User: The target is an HTH domain-containing protein from Natronomonas, possibly just one domain of it: MLRGIDAKTARGDDAAMVNVADRVDLVGEITVYVREDPPSYVSDRQRAVHEVFETLEAAGVLDPVPVVEWPEQVTSSAGEDAEPPLETYREFVDAVGRRALEPFFERRAATGSTDSIVELPAVCIALRADGAVRGLYPCWQEGTHHSIEDCIAALSRGDDIANVDPDR
The starting binder is a nanobody: QVQLVESGGGLVQPGGSLRLSCVDSRSSSDIILENWYRQAPGKERELVAALLIGGRIVYADSVKGRFTISRDNAKNTVYLQMRDLKPEDTAVYYCNLLDLDSLETSPWGQGTQVTVSS

Predicted complex (target, then binder):
Amino acid sequence: MLRGIDAKTARGDDAAMVNVADRVDLVGEITVYVREDPPSYVSDRQRAVHEVFETLEAAGVLDPVPVVEWPEQVTSSAGEDAEPPLETYREFVDAVGRRALEPFFERRAATGSTDSIVELPAVCIALRADGAVRGLYPCWQEGTHHSIEDCIAALSRGDDIANVDPDR
Amino acid sequence: QVQLVESGGGLVQPGGSLRLSCVDSRSSSDIILENWYRQAPGKERELVAALLIGGRIVYADSVKGRFTISRDNAKNTVYLQMRDLKPEDTAVYYCNLLDLDSLETSPWGQGTQVTVSS
């Protein structure tokens, strides 16, 4: 609940940010995924997300959150070594199912091939604990859009962001 | 086009008080993070105070107990009440709004200068 004020002994100009009493009690690690080389309209949204996380980190609500760039799309090829973005997509499919992802991870068949092309969203947030995805945004579950905005608002309130049922 | 206007800065003696204001002409959301940052010459911009969702408030250690952030929803104004000002508080102060409903931020304004000297 409360994180005790650890008054680090500081000499000179080193001042520590005092953590807010309602720090998120987060079980796991957050990763933010953003699209590399975005067009300007995507770049503005990604910048806003970056600024929100910087504010939450500076406020002591979150520890520093890694940001990973990923491409606009990946191609799923049978029998090929998977590159990290494709491995990540498959990990998310295993966690929530393809139907939960398809509104935001749009799939299409590659012309003249058995391959699938998956468009990755401009922003994605994942929470992982014990080697498993426990939270994933955006996704569609049971008629409800679990949006990036919902995730960020929850973090700002100190609420849990786990939305993945590990047993189902 | 949203523009934040900071005001209320000035020259004060050590121990003095100032109240900074930040007016947002567009406010329509209840899910907004309101922040005050400051930047002293030759230093990076640093967070001074944040008003988070749910009434949670954070202050930088260097201003805790001396500064108070607040909001008047009827006027769409965020305040930073500064008391017991010290020379090290000298900086340009900026407000920043993050609208979490739309993931929109306001551009940085011109800021308001606070100078604490005898």
What is the site like?

Expert: It is mostly helical, taking in the target's R45 to A59 and I148 to R157, plus a loop around V20 to D22. Small or hydrophobic residues such as A48, V52, A59 and I152 lie among charged ones such as E51, E149 and R157. Numbering runs sequentially along each chain, with no antibody scheme. All structures and outcomes here are computed predictions, and no binding has been measured.

User: What does the binder swap R56D in CDR2 do?

Expert: It is computed to be unfavorable. The binder's R56 hydrogen-bonds to the backbone of the target's D22 and S156 and lies against R157. With aspartate, no reliable pose emerges. A short acid probably cannot span that gap, and it brings negative charge toward the target's D22.

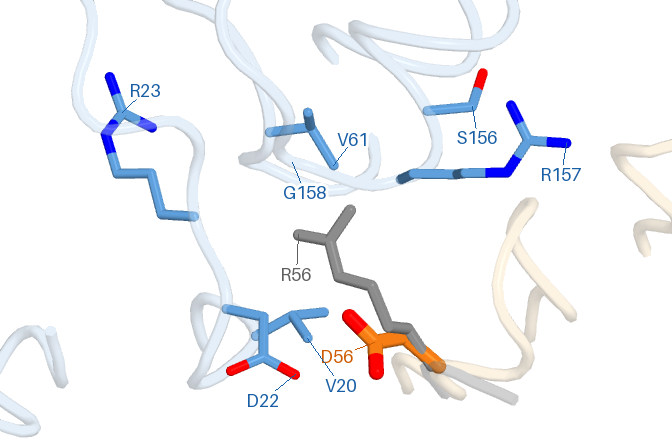
R56D near the target's D22, S156 and R157, with the old side chain gray, the new one orange and target residues blue. Throughout, dashed lines are the polar contacts of just the one model drawn; the text follows the consensus of the predictions, so the two can differ.

User: How about Y59R in CDR2 with L103Q in CDR3?

Expert: The pair is computed to be unfavorable, and its placement is uncertain. The binder's Y59 only grazes the target's M17, whereas L103 rests on I148, E149 and I152. Losing that hydrophobic contact is a plausible cause, but the trial cannot separate the swaps.

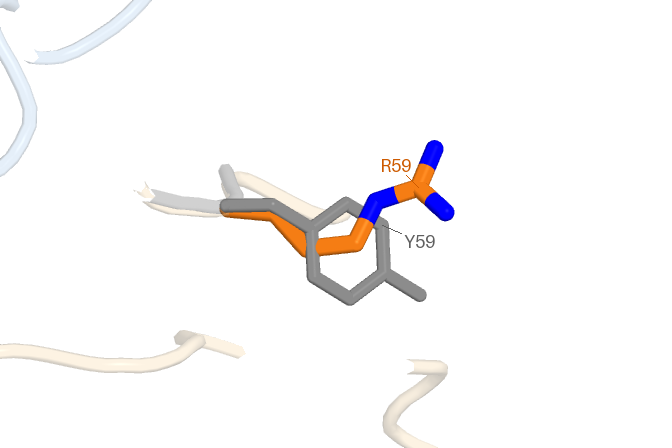
Y59R, with no target residue near enough to draw.

User: And T105R in CDR3?

Expert: This is computed to be roughly neutral, so the starting design remains the running best. The binder's T105 touches the target's A48 and E51 and hydrogen-bonds to the latter; arginine makes a salt bridge with E51 instead. As the pose shifts, the binder's L33 reaches the target's T55, but framework Y37 loses its hydrogen bond to T55 and L47 leaves A58 and A59. The gains and losses may cancel.

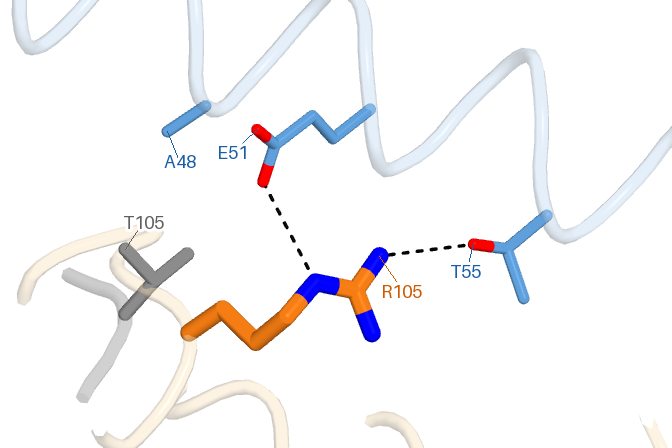
T105R beside the target's A48, E51 and T55.

User: What happens with I31V in CDR1?

Expert: The computed effect is about nil, and the swap is not kept. The binder's I31 just brushes the target's A153, and valine makes no lasting contact in a shifted pose. There seems to be little to lose at this edge.

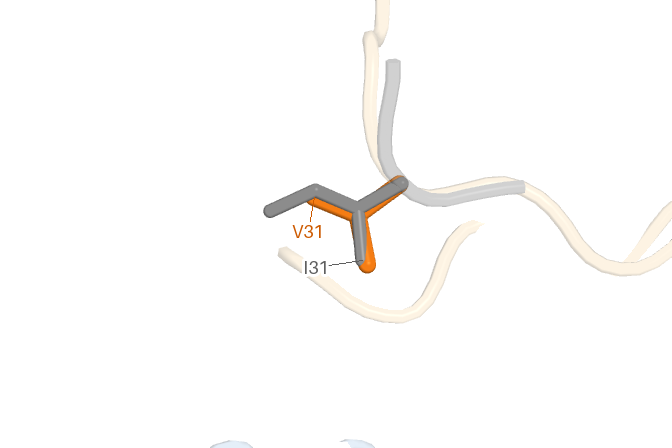
I31V, with no target residue in drawing range.

User: What about V58M in CDR2?

Expert: Methionine there is computed to be unfavorable. The binder's V58 sits against the target's A59, and the variant has no dependable pose. A longer side chain may fit poorly with the neighboring residues as they stand.

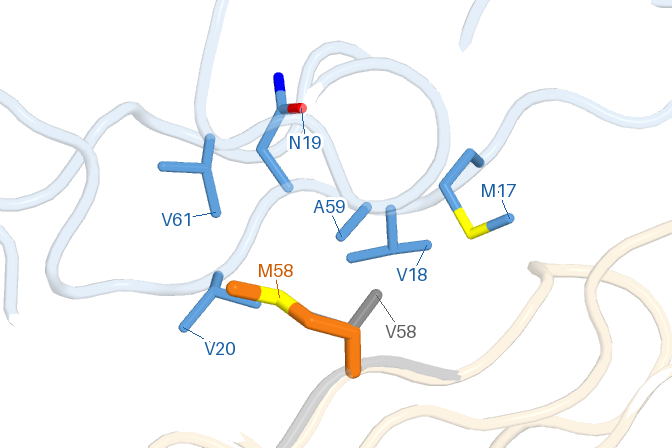
V58M near the target's V20, A59 and V61.

User: How does N35S in CDR1 fare?

Expert: It is computed to be favorable and becomes the running best. The binder's N35 hardly reaches the target's T55, and serine has no stable contact at all. The pose shifts, however, and the binder's L33 settles onto T55. The benefit is probably indirect, with the smaller residue letting nearby side chains sit differently.

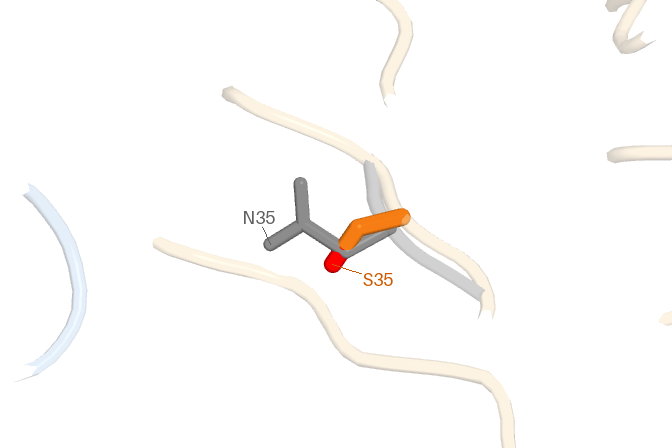
N35S, with no target residue close enough to show.

User: With S35 in place, what do L52F and Y59H in CDR2 and S102Y in CDR3 do together?

Expert: The combination is computed to be unfavorable. The binder's L52 leans on the target's L56, while Y59 and S102 have no persistent contacts. The variant cannot be placed with confidence, so the contacts do not reveal which swap is responsible.

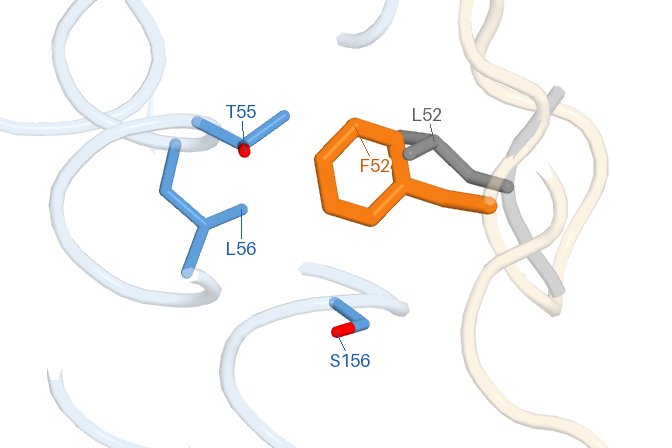
L52F beside the target's T55, L56 and S156.

User: And L98D in CDR3?

Expert: That is computed to be strongly unfavorable, with no reliable pose. In the running best, the binder's L98 covers the target's A48 and V52. Aspartate would have to shed water against this nonpolar patch, close to the target's negatively charged E51, which likely explains the large penalty.

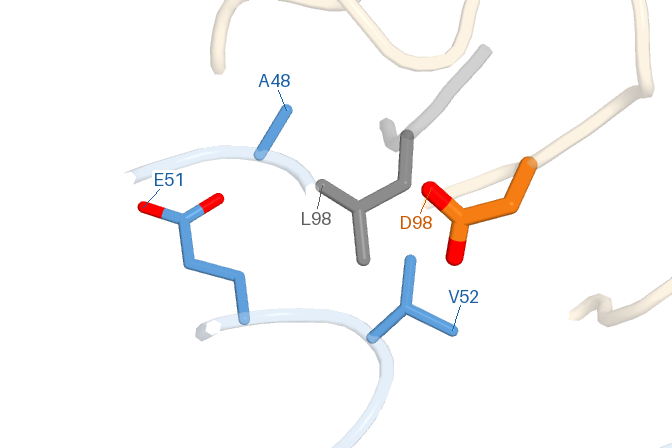
L98D facing the target's A48, E51 and V52.

User: What does Y59W do alone?

Expert: Tryptophan is computed to be unfavorable. Neither it nor the binder's original tyrosine holds a steady contact, so local contacts do not explain the result. The pose does move, and the binder's L100 comes off the target's I152, suggesting a cost paid elsewhere in the interface.

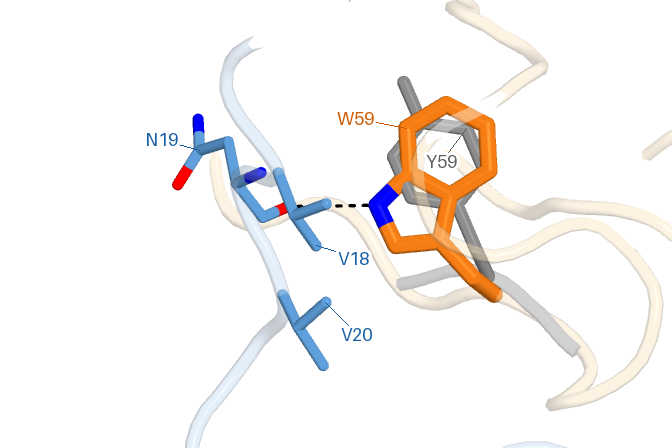
Y59W near the target's V18, N19 and V20.

User: What if the binder takes R56Y?

Expert: The result is computed to be about even, and arginine stays. Tyrosine gives up the hydrogen bond to the backbone of the target's S156 and the contact with R157, and lies against V20, V61 and S156. In the shifted pose, the binder's I32 meets the target's I152 and L33 meets E51. Its Y37 hydrogen-bonds to E51 in place of T55, while L47 leaves A58 and A59. Unlike aspartate, a large aromatic residue appears able to make up for the lost contacts.

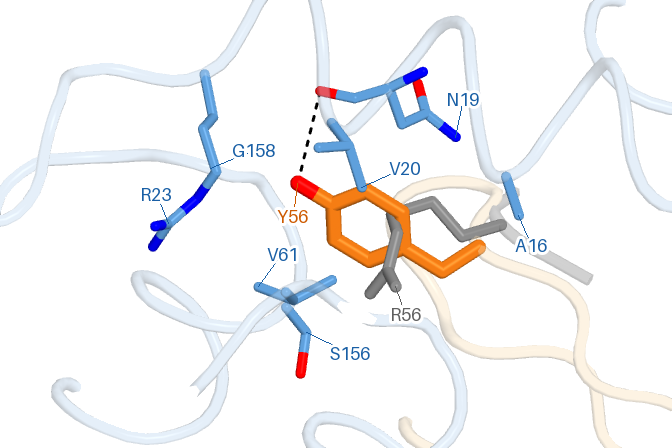
R56Y among the target's V20, V61 and S156.

User: How about L33D in CDR1?

Expert: This swap is computed to be unfavorable. The binder's L33 rests on the target's T55, the contact that appears with N35S, and aspartate leaves the pose unresolved. It probably lacks the reach and nonpolar surface to cover the threonine.

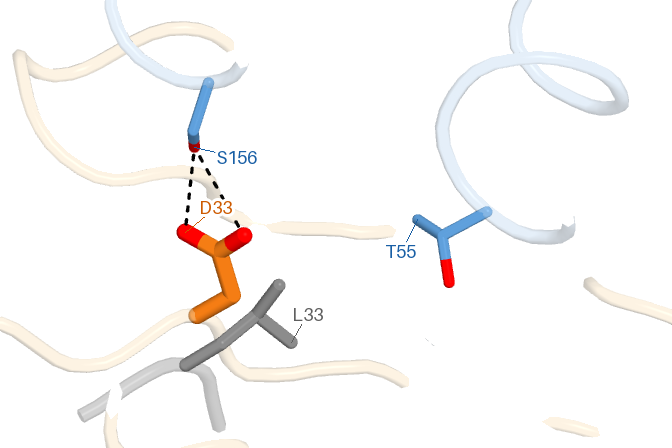
L33D beside the target's T55 and S156.

User: And V58F?

Expert: On the running best, it is computed to be unfavorable. The binder's V58 touches the target's A59, and with phenylalanine no convincing pose forms. As with methionine, the extra bulk may be hard to accommodate in this version of the binder.

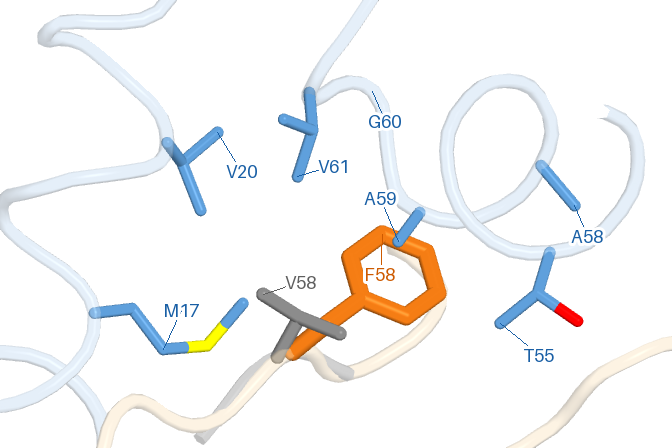
V58F near the target's A58, A59 and V61.

User: What comes of L103F?

Expert: The larger side chain is computed to be unfavorable. The binder's L103 now fits against the target's R45, E149 and I152, but phenylalanine keeps only R45. The pose shifts, pulling the binder's I53 off the target's R157 and its T105 off A48 and E51. Being hydrophobic is apparently not enough here, and leucine's shape seems to matter.

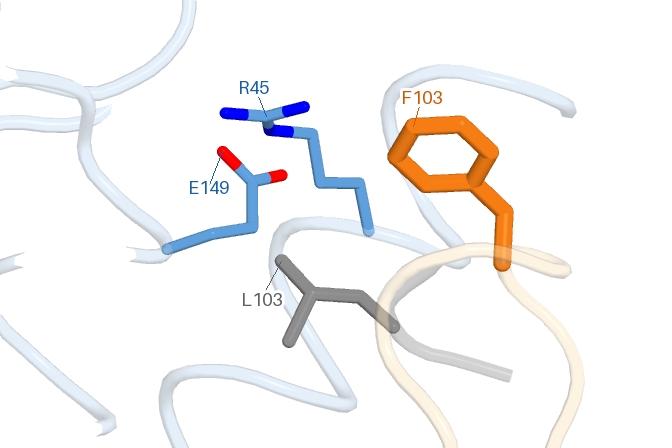
L103F beside the target's R45 and E149.

User: What about L33V paired with L52F?

Expert: Together they are computed to be highly unfavorable. The binder's L33 and L52 contact the adjacent target residues T55 and L56, and changing both leaves no trustworthy pose. Shortening one while enlarging the other may spoil the fit to that helix, though neither can be blamed individually.

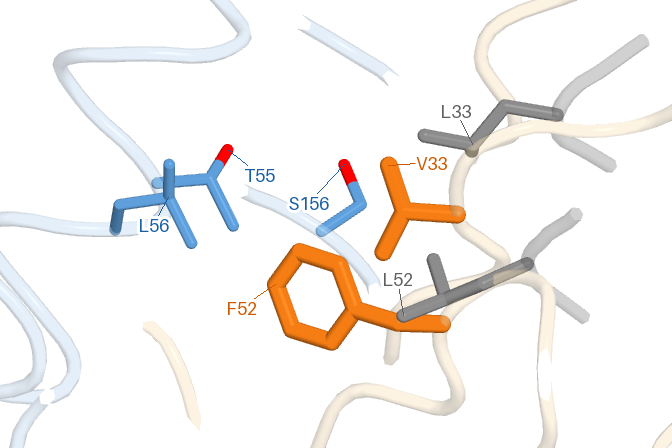
L52F and L33V near the target's T55, L56 and S156.

User: How do I53L and Y59S in CDR2 fare with L103E?

Expert: The set is computed to be unfavorable, and its pose is uncertain. The binder's I53 lies on the target's A153, S156 and R157, Y59 has no regular partner, and L103 contacts R45, E149 and I152. Glutamate would put an acid beside the target's E149 and I152, a possible cause that this trial does not isolate.

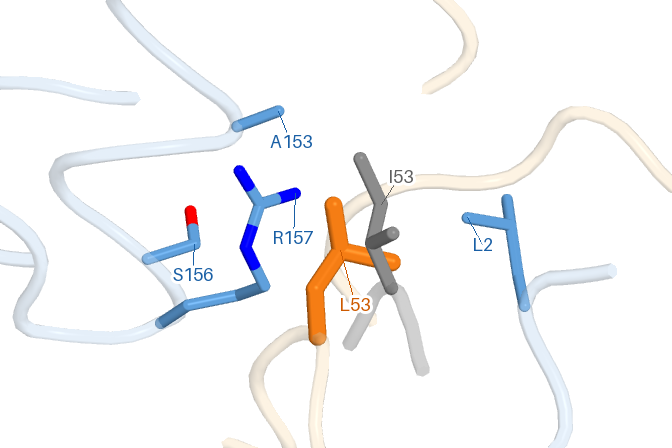
I53L near the target's A153, S156 and R157.

User: And I53L by itself?

Expert: Alone, it is computed to be favorable, and it joins N35S in the running best. Leucine keeps the contacts with the target's A153, S156 and R157 and adds a backbone hydrogen bond to S156, although the binder's L33 slips off T55 as the pose adjusts. Branching farther from the backbone may let the loop sit better. The previous loss therefore probably involves Y59S, L103E or the combination.

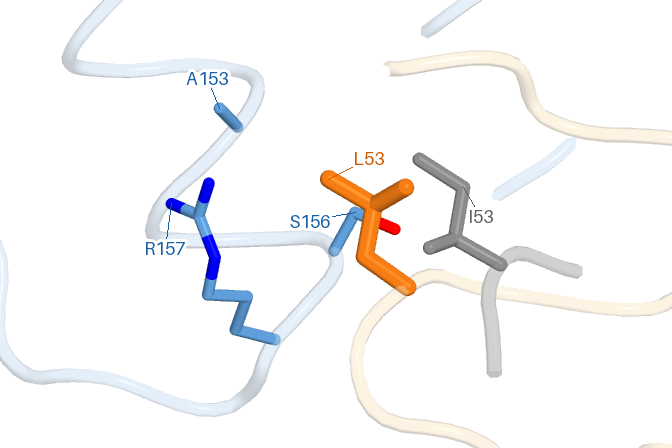
I53L alongside the target's A153, S156 and R157.

User: On that design, what do I31S, L52F and V58F do?

Expert: The trio is computed to be favorable, and all three are carried forward. The binder's L52 by now only skims the target's A21 and S156, whereas F52 spreads across A21, T55, L56, A59 and V61. The binder's F58 keeps the contact with A59, S31 stays clear of the target as I31 does, and L33 returns to T55 in the shifted pose.

Filling that hydrophobic patch is an appealing explanation, but no swap is isolated. Both phenylalanines also appear in unfavorable trials, so their effect seems to depend on context, perhaps on L53, S31 or each other.

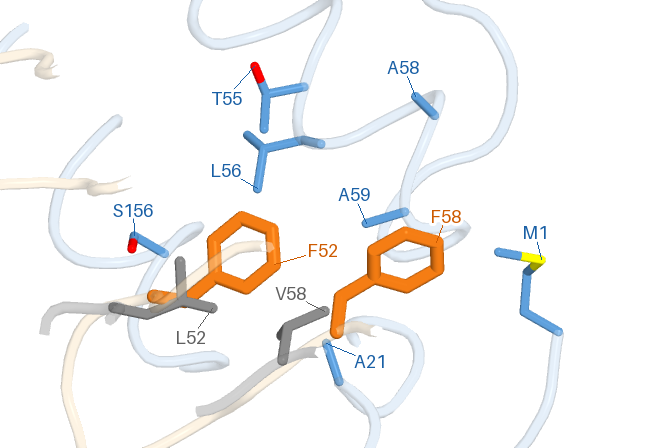
L52F and V58F near the target's A21, T55, L56 and A59.

User: What about L98I with S102T in CDR3?

Expert: This pair is computed to be favorable and becomes the running best. The binder's I98 contacts the target's E51 and V52, just as L98 does beforehand. Its T102 lightly touches the target's R45 and E149, where serine has no steady contact. The pose shifts, and the binder's L33 gains V52. A snugger fit around V52 may help, but the credit belongs to the pair.

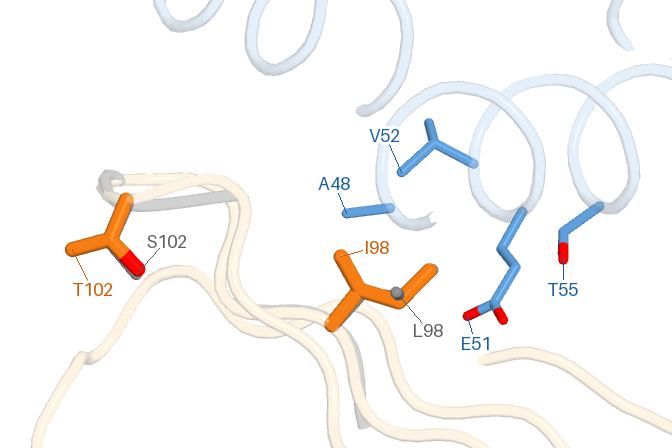
L98I and S102T, with the target's A48, E51, V52 and T55.

User: Which design is best overall?

Expert: The one carrying I31S, N35S, L52F, I53L, V58F, L98I and S102T. It is computed to be far more favorable than the start, with a confidently predicted interface.
Its sequence is: QVQLVESGGGLVQPGGSLRLSCVDSRSSSDSILESWYRQAPGKERELVAALFLGGRIFYADSVKGRFTISRDNAKNTVYLQMRDLKPEDTAVYYCNLIDLDTLETSPWGQGTQVTVSS

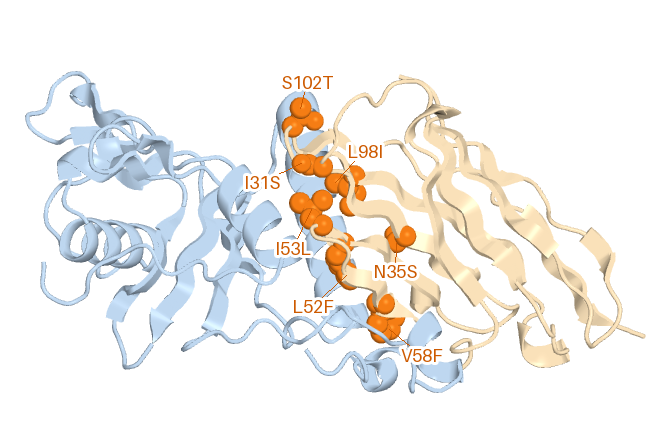
The final complex, with the target pale blue, the binder pale orange and side chains that differ from the start as orange spheres.

User: So what does this target want from a binder?

Expert: The predictions favor hydrophobic side chains of the right shape along both helices. On one, the binder's L33 and I98 cover the target's V52, L47 and F58 meet A59, and F52 reaches from T55 and L56 to A21 and V61. On the other, the binder's L53 lies on A153, S156 and R157, while L100 and L103 share I152.

Polar contacts complete the modelled interface. The binder's R56 hydrogen-bonds to the backbone of the target's D22 and S156, and its I57 pairs backbone to backbone with V20 and A21. The binder's Y37 hydrogen-bonds to T55, N96 and T105 do so to E51, and its framework R45 forms a salt bridge with the target's E54. Serine is favored over asparagine at binder position 35, and tyrosine at 56 or arginine at 105 is merely tolerated.

The predictions argue against aspartate at binder positions 33, 56 and especially 98. They also favor keeping L103 and Y59, since every variant changing either fares worse, though mostly alongside other swaps. Phenylalanines at 52 and 58 are favored only together, in a design that also has S31 and L53, so they should not be assumed to help separately.